# Shaping a minibinder against a Burkholderia DUF2827 protein

A binder at this site must cover greasy side chains while accommodating the charges around them. The target, a DUF2827 family protein from Burkholderia, presents a mostly helical surface where valine, leucine and phenylalanine lie beside lysine, arginine and glutamate. Burying the first group is generally favorable, whereas burying the second is costly without a polar partner.

Target sequence, possibly a single domain: YEPGKPRWRVTMFEPNICMVKTSVIPMLVAEEAYRAQPSFLEFVRVCNTLHLKEHATFVHFAKSLDIVNHGITTFESRYAVYEFMAAYGDAVVSHTWENAQNYLYYELLYGDYPLIHNSPFLGKAGYFYPDFDCQAGGRALLKAFAEHDANLEAYREQSRHVLSAVSIYNPENVAAYTDAIATLYRDA

Starting 65-residue binder: MKFKSISEVADALANSKDPQSRELAEMIREGKFTPRQAEKLAKGYLYDNEPEILEAFEKFVKENQ

Here is the predicted structure of the unmutated complex.
């Protein structure tokens, strides 16, 4: 993460398991933040969605959003999260439906990237919004934009707590079967 | 068909034979979506399957701006 940006490049890396449903919550979160404060947002990149550009359900949802209609959203293929964020991203908005994204969360927290999320498993790390509350998610994203750089050491401390706890726990003992870090600990 | 609340939309969708419409019902029931946000989801989720529900929902949102 590089502090001091006057506007943020917001990115989403939702998995391809339930494609339209998964990406729609983070897109609505970014939409709420954009509607409240358009000036903070440089652009939105929605990864793992390039193949959905031909999908009627996804296309009709996306075309209903100001972030799309105002020309600041792009739909991208699959990328390595670390490399993509180093080159193109400032903050990530995420949605936990089936725990498919724990690798995503740990990579982002390790890199000090602002993570706007609704995971019940991250403690105080990131910027939390409850459930599918996209209004709360939009507020969390704008809070992160306003405060992340000034609070970076506290953010790192919360991230270290989560990353330390994960390194101690076997996925079989902590994670429900839906915990995405299970791929790192394949002895489940 | 006419809806007076977002809860009535979710109830109608929960009885749909279309699995994607039932998924939208679950999202609406669990989320704190404004009517406008839920309509955006409905434009995607109901595109081919529940046109009467979608039309009634769009009318509900327009009347309650």
């Amino acid at each position: 993460y590089e502090p001091g940006k006057p506007r943020w490049r917001v990115t989403m890396f939702e998995p391809n398991i339930c494609m339209v449903k998964t990406s729609v919550i983070p897109m609505l979160v970014a939409e709420e933040a954009y509607r409240a404060q358009p000036s903070f947002l440089e652009f939105v990149r929605v990864c793992n969605t390039l193949h959905l550009k031909e999908h009627a359900t996804f296309v009709h949802f996306a075309k209903s959003l100001d972030i799309v209609n105002h020309g600041i959203t792009t739909f991208e293929s699959r990328y390595a999260v670390y490399e993509f964020m180093a080159a193109y991203g400032d903050a990530v908005v995420s949605h936990t439906w089936e725990n498919a994204q724990n690798y995503l969360y740990y990579e982002l927290l390790y890199g000090d990237y602002p993570l706007i999320h609704n995971s019940p498993f991250l403690g105080k790390a990131g910027y939390f919004y409850p459930d599918f509350d996209c209004q709360a998610g939009g507020r969390a994203l704008l809070k992160a934009f306003a405060e992340h750089d000034a609070n970076l050491e506290a953010y790192r401390e919360q991230s270290r707590h989560v990353l330390s706890a994960v390194s101690i726990y076997n996925p079989e003992n902590v994670a429900a079967y839906t915990d995405a870090i299970a791929t790192l600990y394949r002895d489940a | 068909m006419k809806f007076k609340s977002i809860s009535e939309v979710a109830d109608a969708l929960a009885n749909s034979k279309d699995p994607q419409s039932r998924e939208l019902a679950e999202m609406i029931r669990e989320g704190k979506f404004t009517p406008r946000q839920a309509e955006k989801l409905a434009k995607g989720y109901l595109y081919d399957n529940e046109p009467e529900i979608l039309e009634a929902f769009e009318k509900f949102v327009k009347e309650n701006q």

None of these binders has been made or assayed; all structures and outcomes are computed.

The binder meets the target through helix 2, helix 3 and the loop between them. Each mutant is built on the current lead, the best design so far, and compared with it. The starting design is the first lead.

## Helix 2, the loop and the hydrophobic patch

The first mutant combines p.Glu23Leu, p.Leu41Gln and p.Tyr45Phe, and ranks worse. In the lead, Glu23 forms a salt bridge with target Lys21, Tyr45 hydrogen-bonds to that lysine's backbone, and Leu41 rests on target Val24, Leu28 and Phe61. The mutant has no reliable docked structure. Removing a charge and a hydroxyl while placing an amide against hydrophobic residues offers several possible causes.

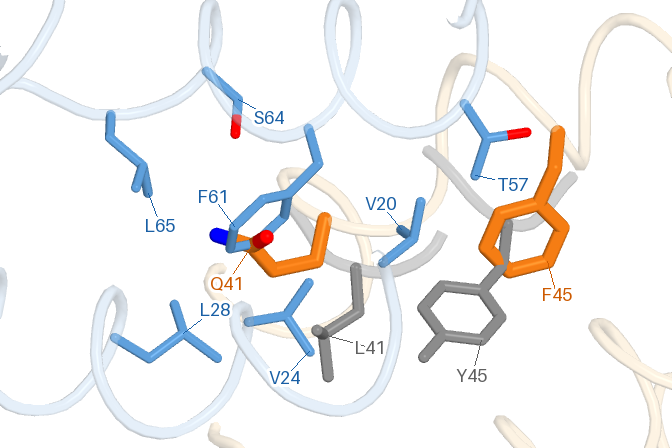
Binder p.Leu41Gln and p.Tyr45Phe, overlaid on the lead's pose near target Val24, Leu28 and Phe61, with old side chains gray, new ones orange and target residues blue. Here and below, any dashes link polar atoms that lie close in one sampled model; the description keeps to bonds found in a majority of the models.

In the loop, p.Phe33Ile is predicted to impair binding. Phe33 nestles against target Ile25, Leu28, Phe132 and Cys134, while the mutant cannot be placed with confidence. Isoleucine is also hydrophobic, so the ring's reach and flat shape probably matter.

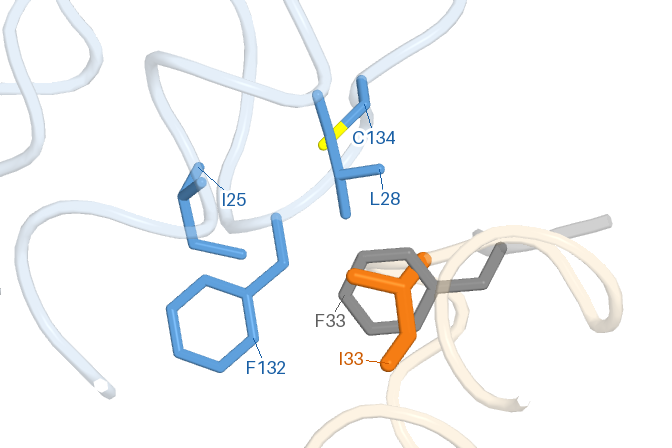
Binder p.Phe33Ile, overlaid on the lead's pose among target Ile25, Leu28, Phe132 and Cys134.

With p.Gln20Glu, the ranking is essentially unchanged, and the lead stays. Either helix 2 side chain hydrogen-bonds to target Thr57, consistent with both amide and carboxylate being able to accept a bond.

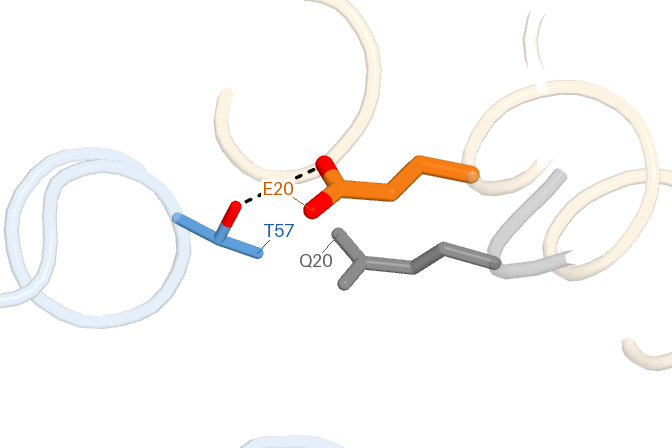
Binder p.Gln20Glu beside target Thr57.

Further along helix 2, p.Met27Gln gives weaker predicted binding. Met27 lies against target Lys21, whose chain is nonpolar below its charged tip. Glutamine may be too polar for this spot, though the mutant's placement is too uncertain to show it.

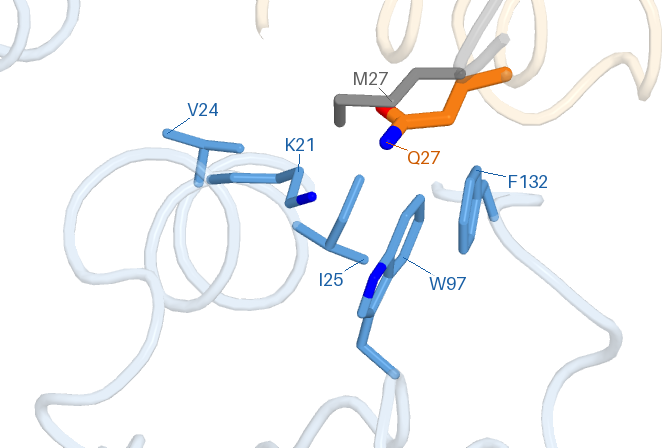
Binder p.Met27Gln, overlaid on the lead's pose near target Lys21, Val24 and Ile25.

## Helix 3 and the edge near target Phe132

Together, p.Glu23Tyr, p.Gly44Gln and p.Tyr47Leu are predicted to destabilize the complex, and no dependable pose emerges. Tyrosine cannot reproduce Glu23's salt bridge, and leucine replaces a ring lying on target Ala56 and His60. Gly44 comes close enough for its backbone to hydrogen-bond to target Thr57, so a side chain there may crowd the interface.

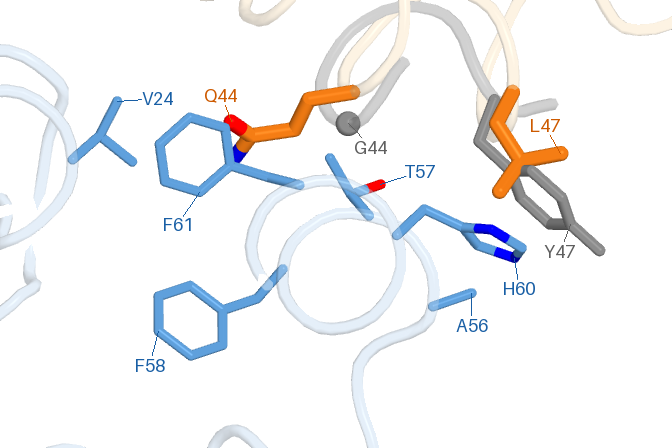
Binder p.Gly44Gln and p.Tyr47Leu near target Ala56, Thr57 and His60.

The pair p.Gly31Phe and p.Gly44Thr ranks worse, with the binder's position unresolved. Loop residue Gly31 only grazes target Phe132, but glycine permits backbone turns that other residues resist. Strain in the loop or crowding at position 44 could be responsible.

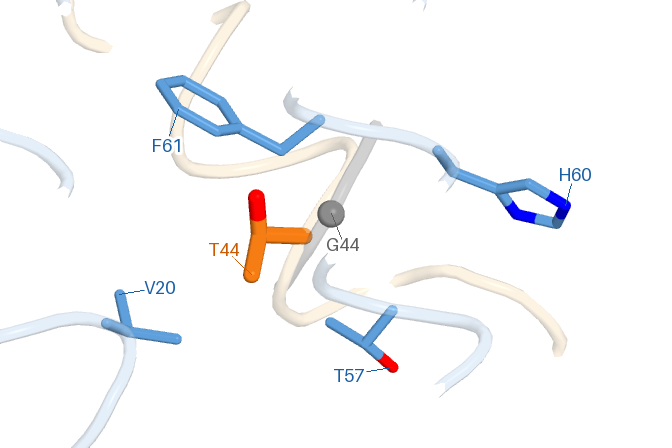
Binder p.Gly44Thr near target Thr57, His60 and Phe61.

The charge reversal p.Glu30Lys is predicted to improve binding and becomes the current lead. Glu30, in helix 2, leans on target Phe132, which Lys30 merely brushes, so direct contacts do not explain the gain. A positive charge may better suit nearby target Glu98, although no salt bridge is seen.

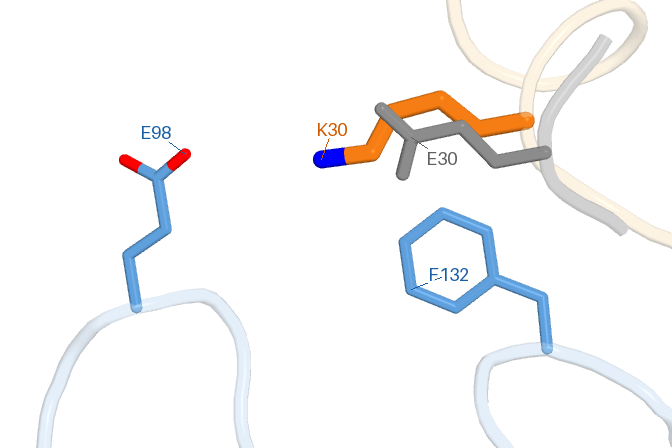
Binder p.Glu30Lys near target Glu98 and Phe132.

A mutant carrying p.Gln37Trp, p.Lys43Leu and p.Tyr47Gln ranks far worse and lacks a trustworthy pose. Gln37 hydrogen-bonds to target Glu32, Lys43 skims target His60 and Ser64, and Tyr47 covers target Ala56 and His60. A bulky indole at a polar contact is one plausible problem, and the lost tyrosine ring is another.

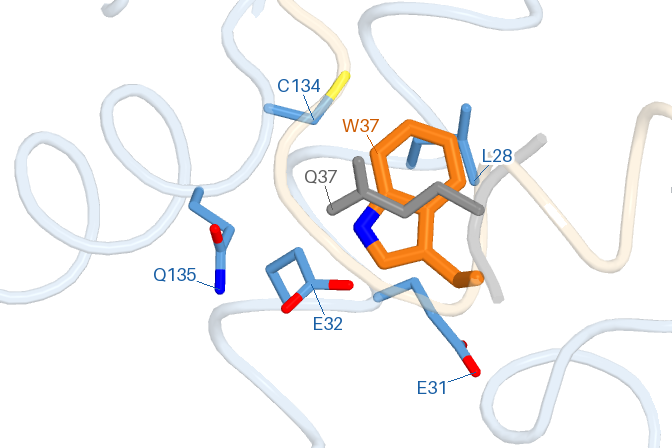
Binder p.Gln37Trp, overlaid on the lead's pose near target Leu28, Glu31 and Glu32.

## The charged rim and its neighbors

Introducing p.Arg36Tyr with p.Lys40Arg is predicted to stabilize the complex, and both are carried forward. Arg36 sits near target Arg35, where like charges should repel. Tyr36 instead lies against that arginine and hydrogen-bonds to target Glu31. Arg40 gives up Lys40's salt bridge to Glu31 but keeps its packing on target Phe61, Ser64 and Leu65 and its bond to the Ser64 backbone. Relief of repulsion is a reasonable explanation, though neither substitution is tried alone.

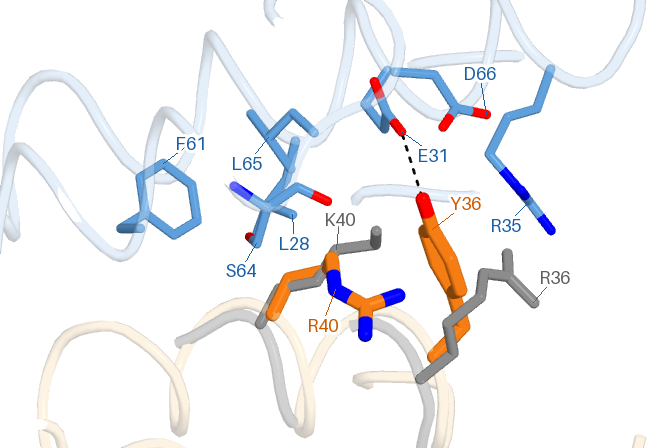
Binder p.Arg36Tyr and p.Lys40Arg near target Glu31, Arg35, Phe61 and Ser64.

Predicted binding for p.Glu23Ala, p.Glu26Val and p.Lys43Glu together is weaker. Ala23 forfeits the salt bridge to target Lys21, Val26 gains contact with target Trp97, and Glu43 touches target Ser64 as lysine did. Elsewhere, binder Phe33 slips off target Leu28. The new hydrophobic contact apparently cannot offset the other changes.

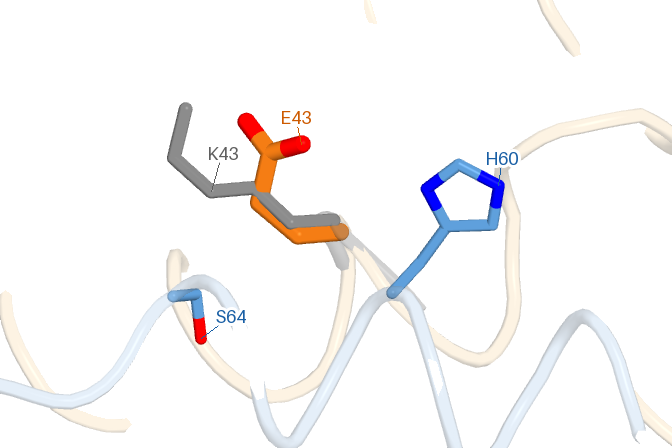
Binder p.Lys43Glu near target His60 and Ser64.

Combining p.Arg40Asn and p.Tyr45Leu greatly impairs predicted binding. Asn40 still reaches target Phe61 and Leu65 and bonds to Ser64, while Leu45 contacts target Met19 in place of Thr57. Binder Gln20 also loses its hydrogen bond to Thr57, and Glu23 its salt bridge, suggesting that the disturbance spreads from helix 3 to helix 2.

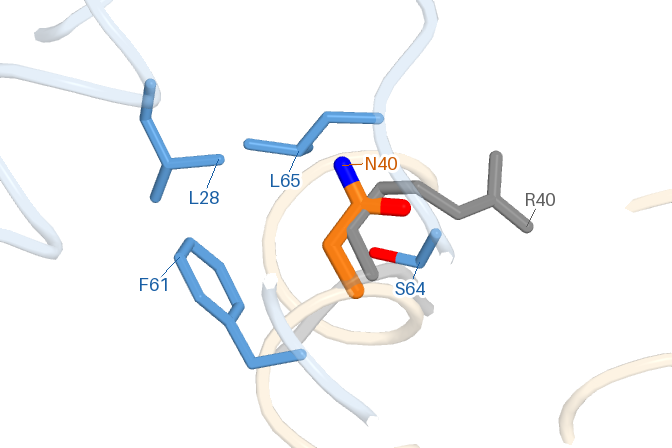
Binder p.Arg40Asn among target Leu28, Phe61, Ser64 and Leu65.

The set p.Phe33Trp, p.Thr34Ser and p.Tyr36Trp ranks far worse, leaving no convincing docked model. Tryptophan may overfill Phe33's place against target Ile25, Leu28 and Phe132. The mutant also lacks Tyr36's hydroxyl, a natural partner for target Glu31, and trims Thr34, which touches target Gln135.

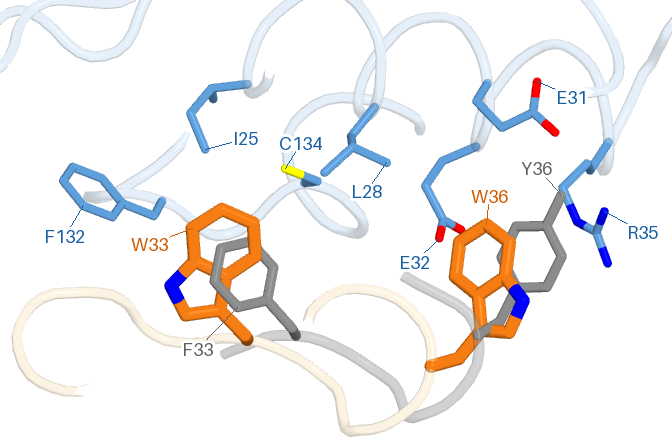
Binder p.Phe33Trp and p.Tyr36Trp near target Ile25, Leu28, Glu31, Arg35 and Phe132.

## The target helix bearing Thr57, His60 and Ser64

On its own, p.Tyr47Lys is predicted to destabilize the complex. Lysine still lies against target His60, but binder Glu23 loses its salt bridge and Phe33 its contact with target Leu28. The ring may help seat the binder in this particular lead.

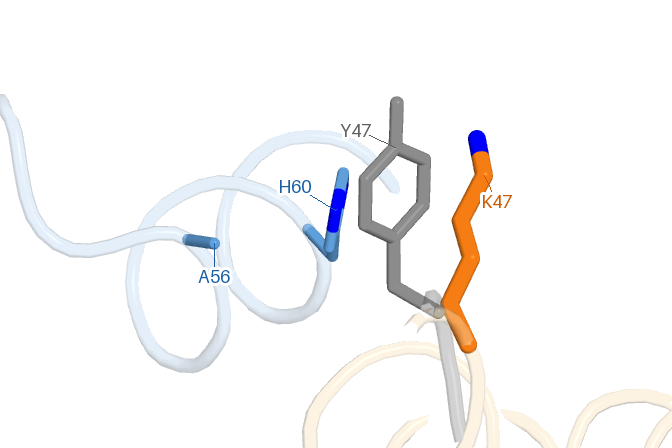
Binder p.Tyr47Lys near target Ala56 and His60.

With p.Lys32His, p.Thr34His and p.Gly44Asn, predicted binding is much weaker and the pose is undetermined. Lys32 and Thr34 contact target Asp133 and Gln135 respectively, while Gly44 lightly touches target Thr57, His60 and Phe61. Crowding at position 44 is again plausible, but the loop substitutions could equally be at fault.

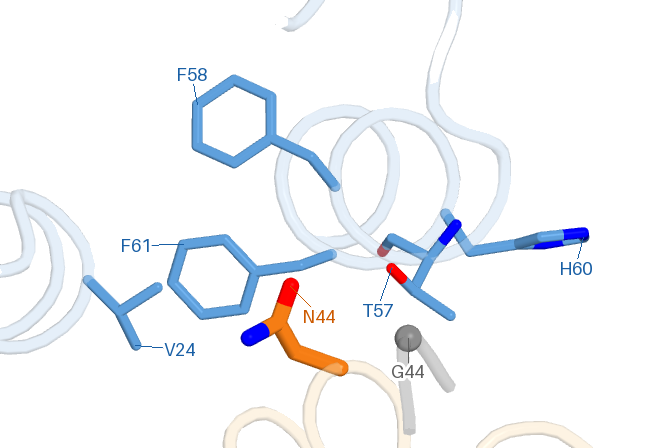
Binder p.Gly44Asn near target Thr57, His60 and Phe61.

The single substitution p.Arg40Ser ranks worse. Serine hydrogen-bonds to target Ser64 and touches Phe61, but no longer reaches Leu65. Since asparagine also appears in a poorer mutant, a hydrogen bond alone seems insufficient here; a long chain, perhaps aided by its charge, looks preferable.

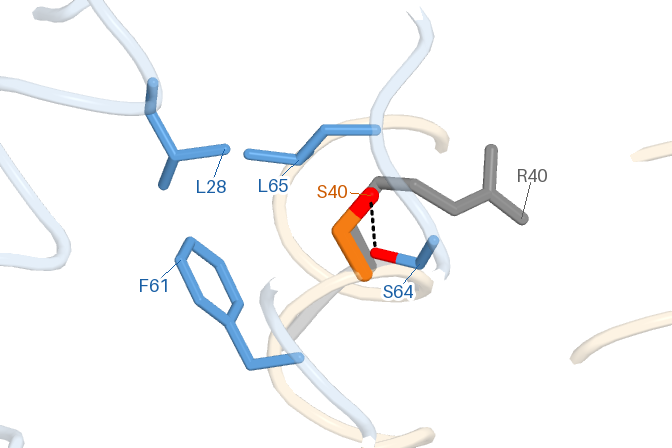
Binder p.Arg40Ser near target Phe61, Ser64 and Leu65.

## Helix 1 and the contacts around target Thr57

The combination p.Val9Leu, p.Leu13Val and p.Gln20Glu gives stronger predicted binding and becomes the current lead. Positions 9 and 13, in helix 1, make no lasting target contact before or after, and Glu20 preserves the hydrogen bond to target Thr57. The contacts offer little explanation. Because p.Gln20Glu was neutral in the starting design, altered packing within the binder is possible, but no mutant isolates it.

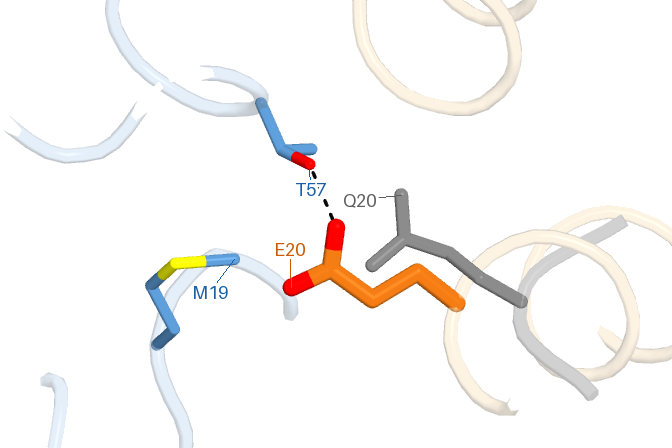
Binder p.Gln20Glu near target Met19 and Thr57.

Pairing p.Glu23Ala with p.Tyr47Lys leaves predicted binding about the same, so neither is kept. In this lead, Glu23 touches target Lys21 without a salt bridge, so alanine may have less to lose. Lys47 stays on target His60, while binder Asp48 gains a hydrogen bond to that histidine and Tyr45 one to the target Met19 backbone. These may compensate, a reminder that a substitution's effect can depend on its surroundings.

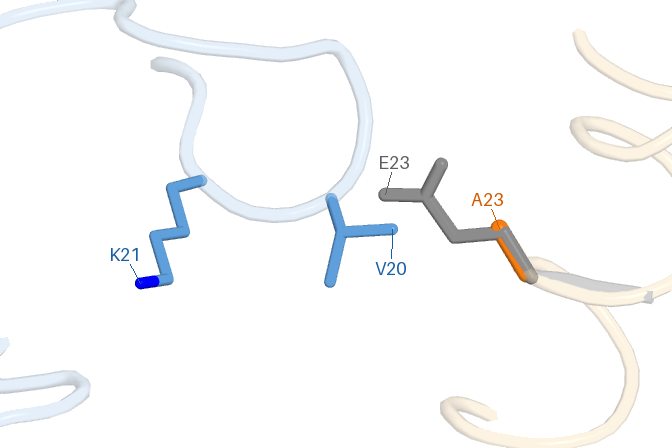
Binder p.Glu23Ala near target Val20 and Lys21.

## The assembled interface

The best design carries p.Val9Leu, p.Leu13Val, p.Gln20Glu, p.Glu30Lys, p.Arg36Tyr and p.Lys40Arg. It ranks far better than the start, and its interface is predicted with confidence.

Final binder sequence: MKFKSISELADAVANSKDPESRELAEMIRKGKFTPYQAERLAKGYLYDNEPEILEAFEKFVKENQ

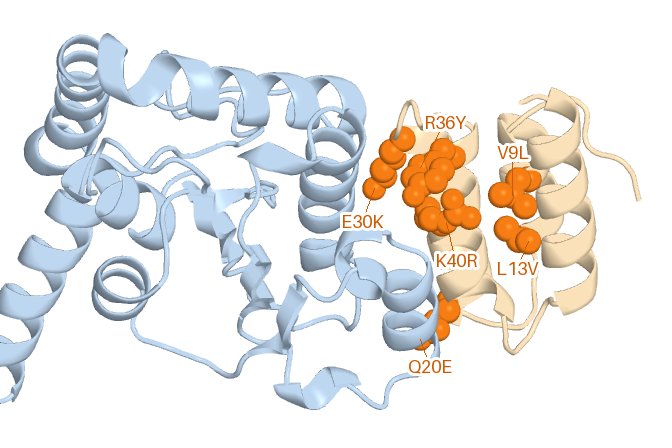
The whole final complex, with the target pale blue, the binder pale orange and side chains that differ from the start as orange spheres.

The predictions favor a hydrophobic center, with binder Phe33 against target Ile25 and Phe132, and binder Leu41 on target Val24, Leu28 and Phe61. Phenylalanine at 33 and methionine at 27 each outrank a single replacement, while the case for Leu41 rests on its contacts and one combined mutant.

Around that center, they favor lysine over glutamate at binder position 30, and Tyr36 by target Glu31 and Arg35 together with a long, basic residue at 40 that reaches target Ser64 and Leu65. Position 20 takes glutamine or glutamate as a partner for target Thr57, and Gln37 bonds to target Glu32. Tyrosines at 45 and 47 cover target Thr57 and His60, although the need for Tyr47, like that for Glu23, appears to depend on context.

They argue against a shorter residue at 40 or a smaller, branched one at 33. More tentatively, since these changes come only in combinations, they discourage tryptophan at 33, 36 or 37, a positive charge facing target Arg35, and any side chain in place of binder Gly44.